A minibinder for the basic, proline-edged face of an HxlR-type bacterial domain

The target is an HTH hxlR-type domain-containing protein from Bacteria, a member of a family of winged helix-turn-helix DNA-binding regulators. The chosen site poses a mixed chemical problem. Part of it is a greasy ridge of isoleucine, valine and proline, which offers shape but few polar partners; around it stand several arginines and lysines, whose charges need to be answered or avoided. A binder must therefore satisfy two kinds of surface at once. Everything here is computed, structures and binding effects alike: none of these proteins has been made or tested.

The target sequence is: MKQQCFEDICGCTVESCPITYSMKMIGGKWRPIIIMRIAQNINRFGVLHRGIDGISKNMLTRELRDLEKNDIISRKIYAEIPPRVEYSLTKKGKTLVPVFDMLNDWALDYIK

The starting design, a minibinder of 67 residues, is: PSEEEIKEEEIDELLERIYKKLEEKEGDEEVEKAAPEFLTKFADMYDDGYPVEDLLEQVKDFERFLN

Folding the sequences together gives this model.
Amino acid sequence: MKQQCFEDICGCTVESCPITYSMKMIGGKWRPIIIMRIAQNINRFGVLHRGIDGISKNMLTRELRDLEKNDIISRKIYAEIPPRVEYSLTKKGKTLVPVFDMLNDWALDYIK
Amino acid sequence: PSEEEIKEEEIDELLERIYKKLEEKEGDEEVEKAAPEFLTKFADMYDDGYPVEDLLEQVKDFERFLN
Repeated sequence: MKQQCFEDICGCTVESCPITYSMKMIGGKWRPIIIMRIAQNINRFGVLHRGIDGISKNMLTRELRDLEKNDIISRKIYAEIPPRVEYSLTKKGKTLVPVFDMLNDWALDYIK
Repeated sequence: PSEEEIKEEEIDELLERIYKKLEEKEGDEEVEKAAPEFLTKFADMYDDGYPVEDLLEQVKDFERFLN
């Protein structure tokens, strides 16, 4: 584990902190759950929407597009009738799985 | 056949025409940008159980865009 936030960049500012950057990309109420469900092959819009309690269709659409823009997930479109769309983690997205596992383990020790 | 089944067949026929037009328009930047979004939106609506009327509207709108 490295504490690069304070050594390699001016981590004293919000704009340059790698942890702040990370939270902008993968933080929030929905993105961690969406990423981890896709990692478990729950990877179509309908199943994701029904499987994540409380998320609206518009919010899920927006989150999926942001994750795709950030190269965390990729979209595969099958030109079938009807068309079928599946999501999967990119190589970058797969590296986040152990990060979320560590966050989960940390949180369990303190939430109670 | 029910009204719903008739509309489902119409959707299938329109999708076949759309796929053919997309092949003919290979290289068109506007189409290459729009087609993935249409196909995704339609697939998402289908997966989420939208009424056939809404699905049909989407296909008709996109075919009009291609023309």

In the starting model, helix 1 of the binder lays D12, L15, E16 and Y19 against the target's I81, with L15 also reaching P83. Helix 2 covers the rest. Its L39, F42, A43 and Y46 meet the proline ridge and its neighbours, while E37, D47 and D48 form salt bridges with the target's R65 and R75, R44, and K57 respectively. In the loop that follows, Y50 rests on K57.

The first design carries L15Y+Y50T, and it is predicted to bind far worse than the starting design, which remains the current lead. L15 sat in helix 1 against the target's I81 and P83, and Y50 lay against K57. Neither replacement is placed reliably. A plausible reason is that tyrosine brings a polar hydroxyl to a greasy contact, though the two mutations cannot be separated.

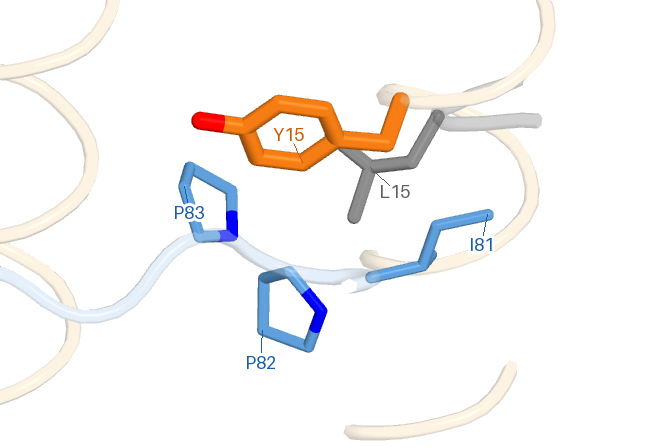
Close-up of L15Y, with the old side chain in gray, the new one in orange and the target's I81, P82 and P83 in blue. Only one of the repeated predictions is pictured each time, with dashes for its possible hydrogen bonds; the text counts only contacts that most of the models share.

A43Y+D47Y is also predicted to be severely damaging, so the lead stands. In helix 2, the small A43 nestles against the target's P83, R84 and V85, and D47 pairs with R44. The model gives no trustworthy position for either tyrosine. The likely problem is bulk at 43, lost charge at 47, or both.

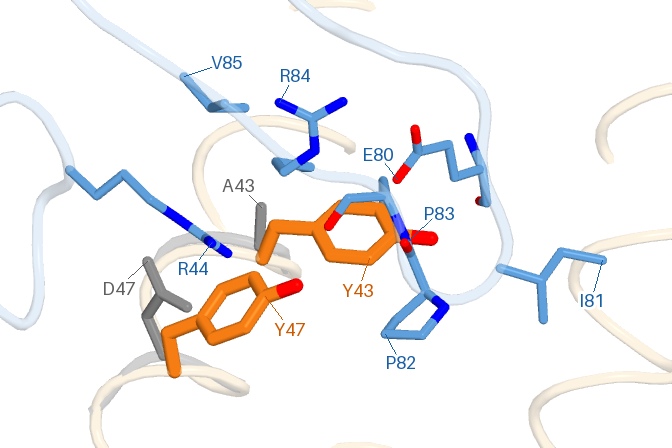
Close-up of A43Y and D47Y, laid onto the earlier design's pose, near the target's R44, P83, R84 and V85.

With Y46M+D47N, predicted affinity decreases, though less drastically, and the lead is kept. M46 still touches the target's P82, as Y46 did. N47, by contrast, holds no lasting contact, where D47 had a salt bridge to R44. Asparagine is close to aspartate in size but uncharged, so the missing charge probably contributes. A43 also loses R84 and V85, and Y50 loses K57.

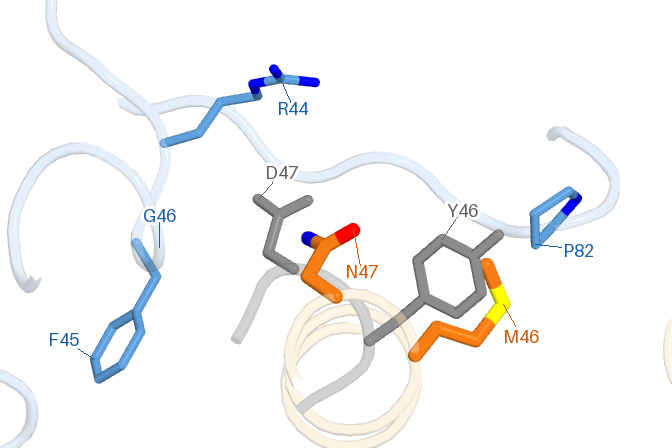
Close-up of Y46M and D47N, with the target's R44, F45, G46 and P82.

The design with L15V+L39A is predicted to bind far worse, and it is set aside. Both leucines face the hydrophobic ridge: L15 meets the target's I81 and P83, L39 meets I77 and P83. The shorter side chains are not confidently positioned, and they presumably fill less of the greasy surface.

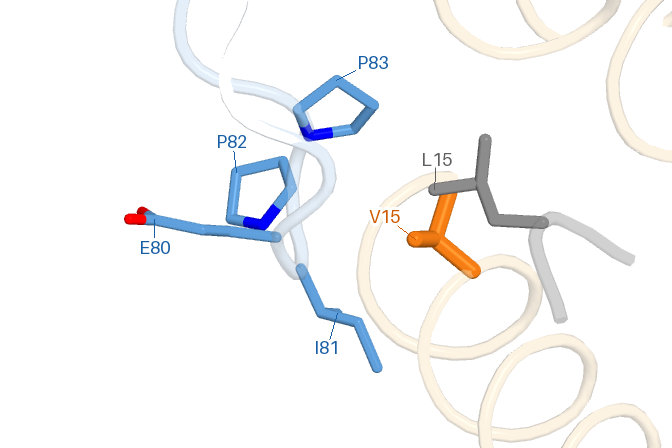
Close-up of L15V, near the target's E80, I81, P82 and P83.

For Y19N+D48W, the predicted effect is strongly negative, and the lead does not change. Y19, in helix 1, lies along the target's A79, E80 and I81, and its side chain hydrogen-bonds to the backbone of E80. D48, in helix 2, forms a salt bridge with K57 and a hydrogen bond to H49. Neither new residue settles into a dependable pose. Losing the broad aromatic surface at 19 may matter, but tryptophan at 48 could be equally to blame.

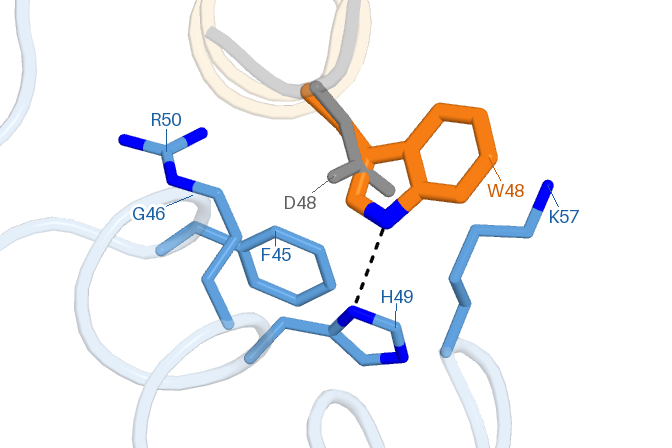
Close-up of D48W, with the target's F45, G46, H49, R50 and K57.

L15F+D48G is predicted to bind better, and it becomes the current lead. F15 keeps the target's I81 and P83, and its larger hydrophobic ring probably suits them. G48 gives up the salt bridge to K57 but makes a hydrogen bond to it through its own backbone. Elsewhere, D44 gains a salt bridge with R65, F42 reaches P82, and the backbone of P36 bonds to R75, while E37 lets go of R65. The gain belongs to the pair, not to either mutation alone.

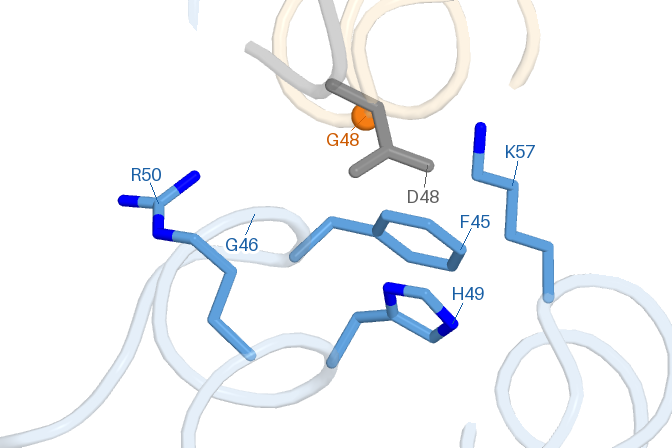
Close-up of D48G, with the target's F45, G46, H49, R50 and K57.

Measured against this new lead, P36A+Y50R is predicted to be highly damaging, and it is not carried forward. At the start of helix 2, A36 loses the backbone hydrogen bond to the target's R75 and makes only marginal contact there. R50 finds no stable partner where Y50 had rested on K57; two positive charges would be expected to repel. D44 also loses its salt bridge with R65.

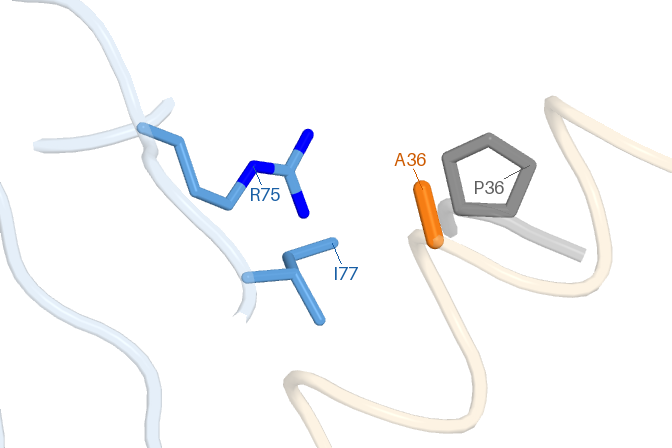
Close-up of P36A, with the target's R75 and I77.

F15Y+G48I sharply reduces predicted binding, leaving the lead in place. F15 had been lying on the target's I81 and P83, and G48 had been bonded through its backbone to K57. Both replacements are modelled without a reliable position. The added hydroxyl at 15 or the branched bulk at 48 could be the cause.

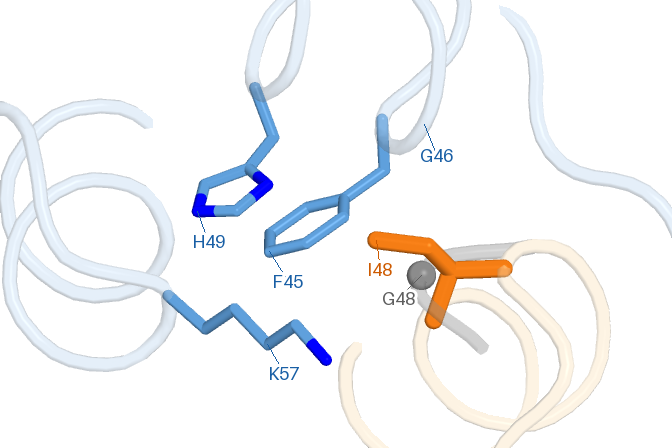
Close-up of G48I, with the target's F45, G46, H49 and K57.

D44V+Y46L is predicted to bind far worse than the lead, which is retained. D44 had a salt bridge with the target's R65 and a hydrogen bond to Y87; V44 keeps only its contact with F45. L46 still covers P82. An uncharged side chain cannot answer an arginine, which likely accounts for part of the loss.

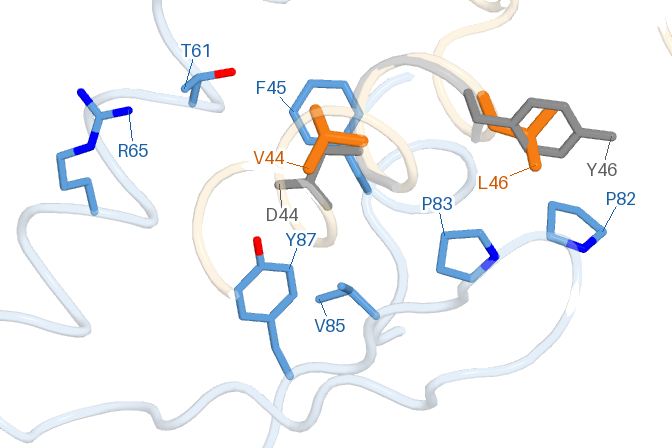
Close-up of D44V and Y46L, with the target's F45, R65, P82 and Y87 among the residues drawn.

With L39V+D47S, predicted affinity again falls steeply, and the lead survives. L39 covers the target's I77 and P83. D47 forms a salt bridge with R44, and its side chain also hydrogen-bonds to the backbone of F45 and G46. The model is unsure of both new residues. Serine is polar but carries no charge to offer R44, a probable weakness.

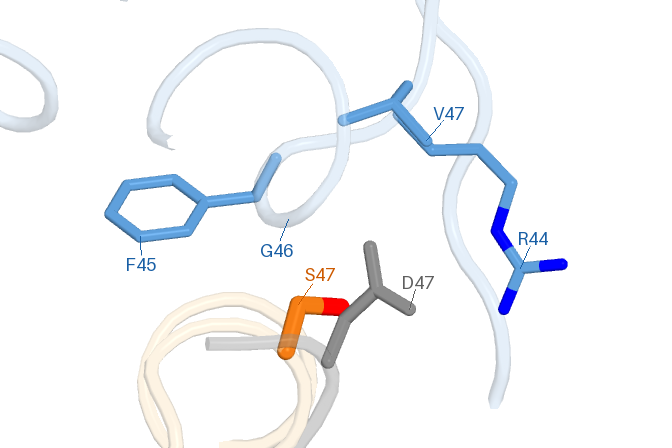
Close-up of D47S, laid onto the earlier design's pose, with the target's R44, F45, G46 and V47.

Y46R+G48F is predicted to bind worse, and the lead is unchanged. Here the contacts do not readily explain the result. R46 still lies on the target's P82, and F48 gains F45, H49 and K57. Against that, the G48 and P36 backbone hydrogen bonds disappear, as do the contacts of A43 with P83 and D44 with Y87. Extra contact is evidently no guarantee of a better prediction.

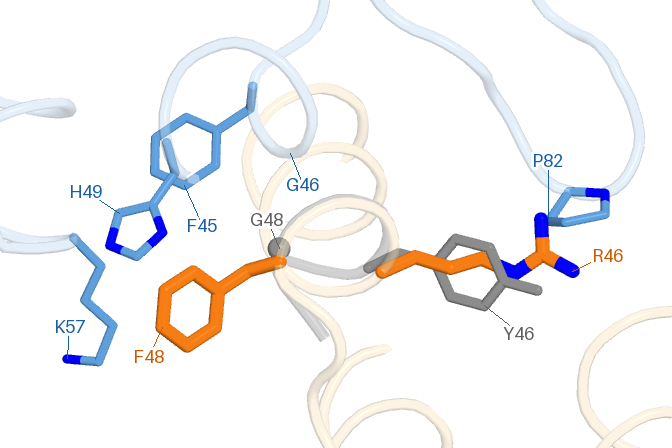
Close-up of Y46R and G48F, with the target's F45, G46, H49, K57 and P82.

F42Y+D44I is predicted to be severely damaging, and it is dropped. Y42 retains the target's P83 but not P82. I44 retains F45 but loses both R65 and Y87, the partners of D44. The polar links from E37 and T40 to R75 vanish as well. As with valine at this position, the missing negative charge is a reasonable suspect.

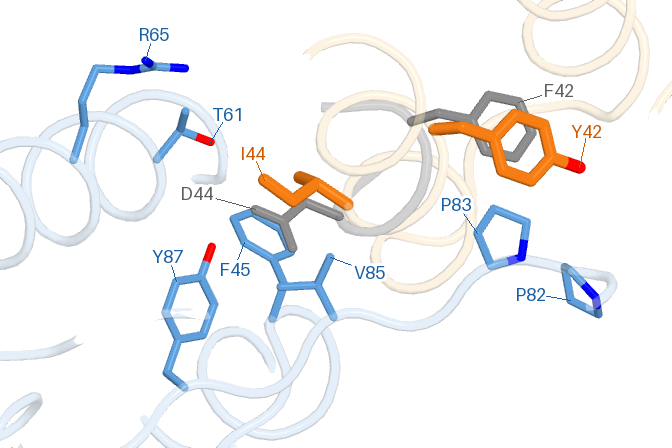
Close-up of F42Y and D44I, with the target's F45, R65, P82, P83 and Y87 among the residues drawn.

D12T+Y50D is predicted to be advantageous, and it takes over as the current lead. In helix 1, T12 stays against the target's I81, now without a charge beside that greasy residue. In the loop, D50 replaces a packing contact on K57 with a salt bridge, an apt match of opposite charges. The improvement comes despite the loss of the P36 hydrogen bond to R75 and of packing between D44 and Y87. The share due to each mutation is unknown.

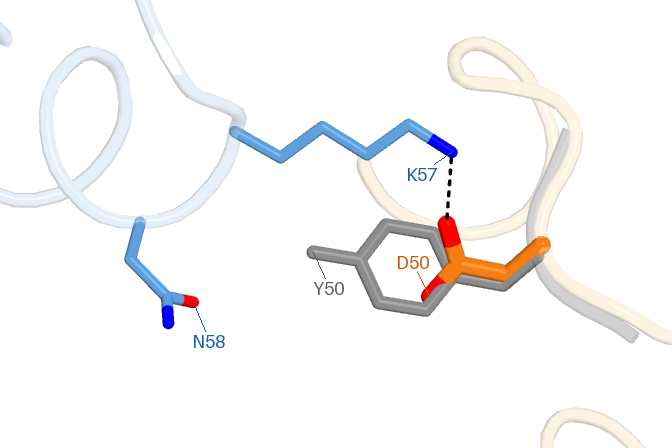
Close-up of Y50D, with the target's K57 and N58.

K7M+Q58V leaves predicted binding essentially unchanged, and the lead is kept. K7 in helix 1 and Q58 in helix 3 have no steady contact with the target, and neither do their replacements, which fits the flat result.

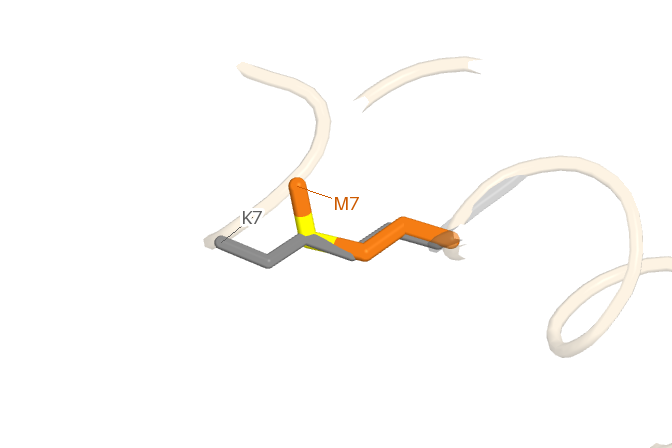
Close-up of K7M, where no target residue is close enough to be drawn.

E16D+A43K is predicted to bind far worse, so the lead holds. E16 only grazes the target's I81, whereas A43 sits closely against P83, R84 and V85. Neither new side chain is placed with confidence. A long, positively charged lysine beside R84 is an unpromising substitution, and may explain much of the drop.

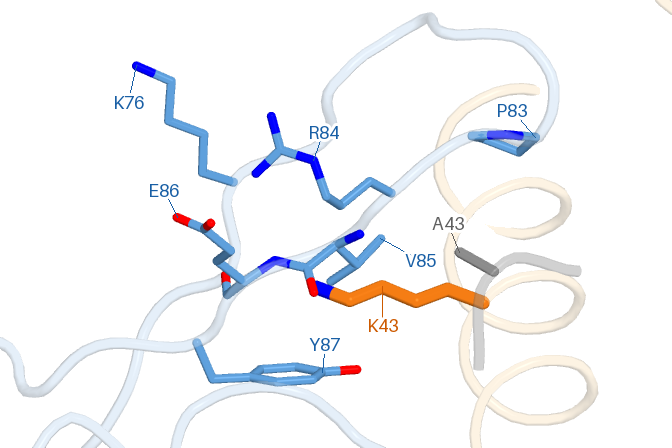
Close-up of A43K, laid onto the earlier design's pose, with the target's P83, R84 and V85 among the residues drawn.

E26R+K41L is predicted to be tolerated, with affinity about the same, and the lead is not replaced. E26 in a loop and K41 in helix 2 both lack steady contact with the target before and after the change, so little effect would be expected.

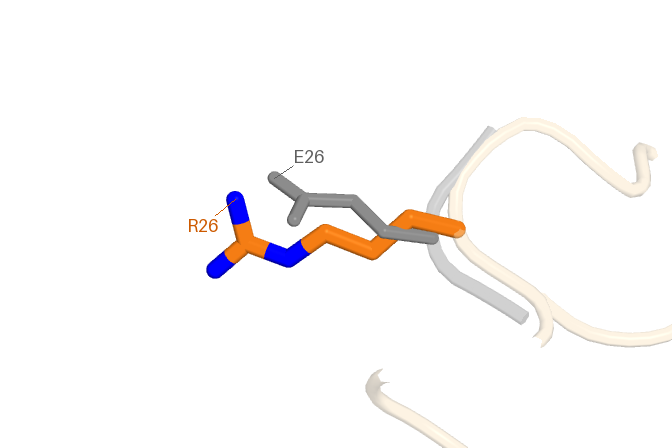
Close-up of E26R, where no target residue is close enough to be drawn.

The best design overall is thus the one that joins L15F+D48G to D12T+Y50D. It is predicted to bind far better than the starting design, and its modelled interface is confident.

The sequence of this best design is: PSEEEIKEEEITELFERIYKKLEEKEGDEEVEKAAPEFLTKFADMYDGGDPVEDLLEQVKDFERFLN

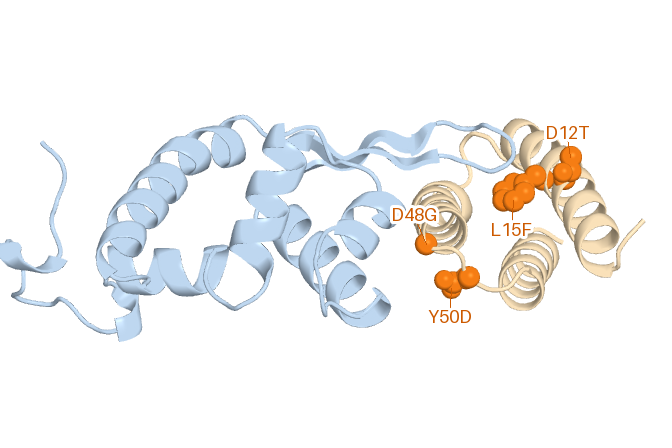
The whole final complex, with the target in pale blue, the binder in pale orange and the side chains that differ from the start as orange spheres.

Taken together, the predictions favor a binder that treats the two surfaces differently. Against the target's I77, I81, P82 and P83, they favor full-sized hydrophobic side chains: phenylalanine at 15, where tyrosine and valine both appear in failing designs, and leucine at 39, where alanine and valine do. Y19, F42 and Y46 also look worth keeping, although each was changed only alongside another mutation. Position 43 seems to want a small residue, since tyrosine and lysine there both accompany large losses.

Against the basic residues, the predictions favor aspartate: D47 for R44, D44 for R65, and D50 for K57. Every uncharged replacement tried at 44 or 47 came with a loss, and arginine at 50 did too. Negative charge is not a universal remedy, however, for glycine at 48 belongs to an improved design even though it gives up a salt bridge. Larger residues at 48 appear only in weaker designs, so bulk there is best avoided. Because the mutations were always made in pairs, these remain likely preferences, not isolated effects. Positions that do not touch the target, such as 7, 26, 41 and 58, appear free to vary, at least for the changes tried, and offer little leverage on predicted binding.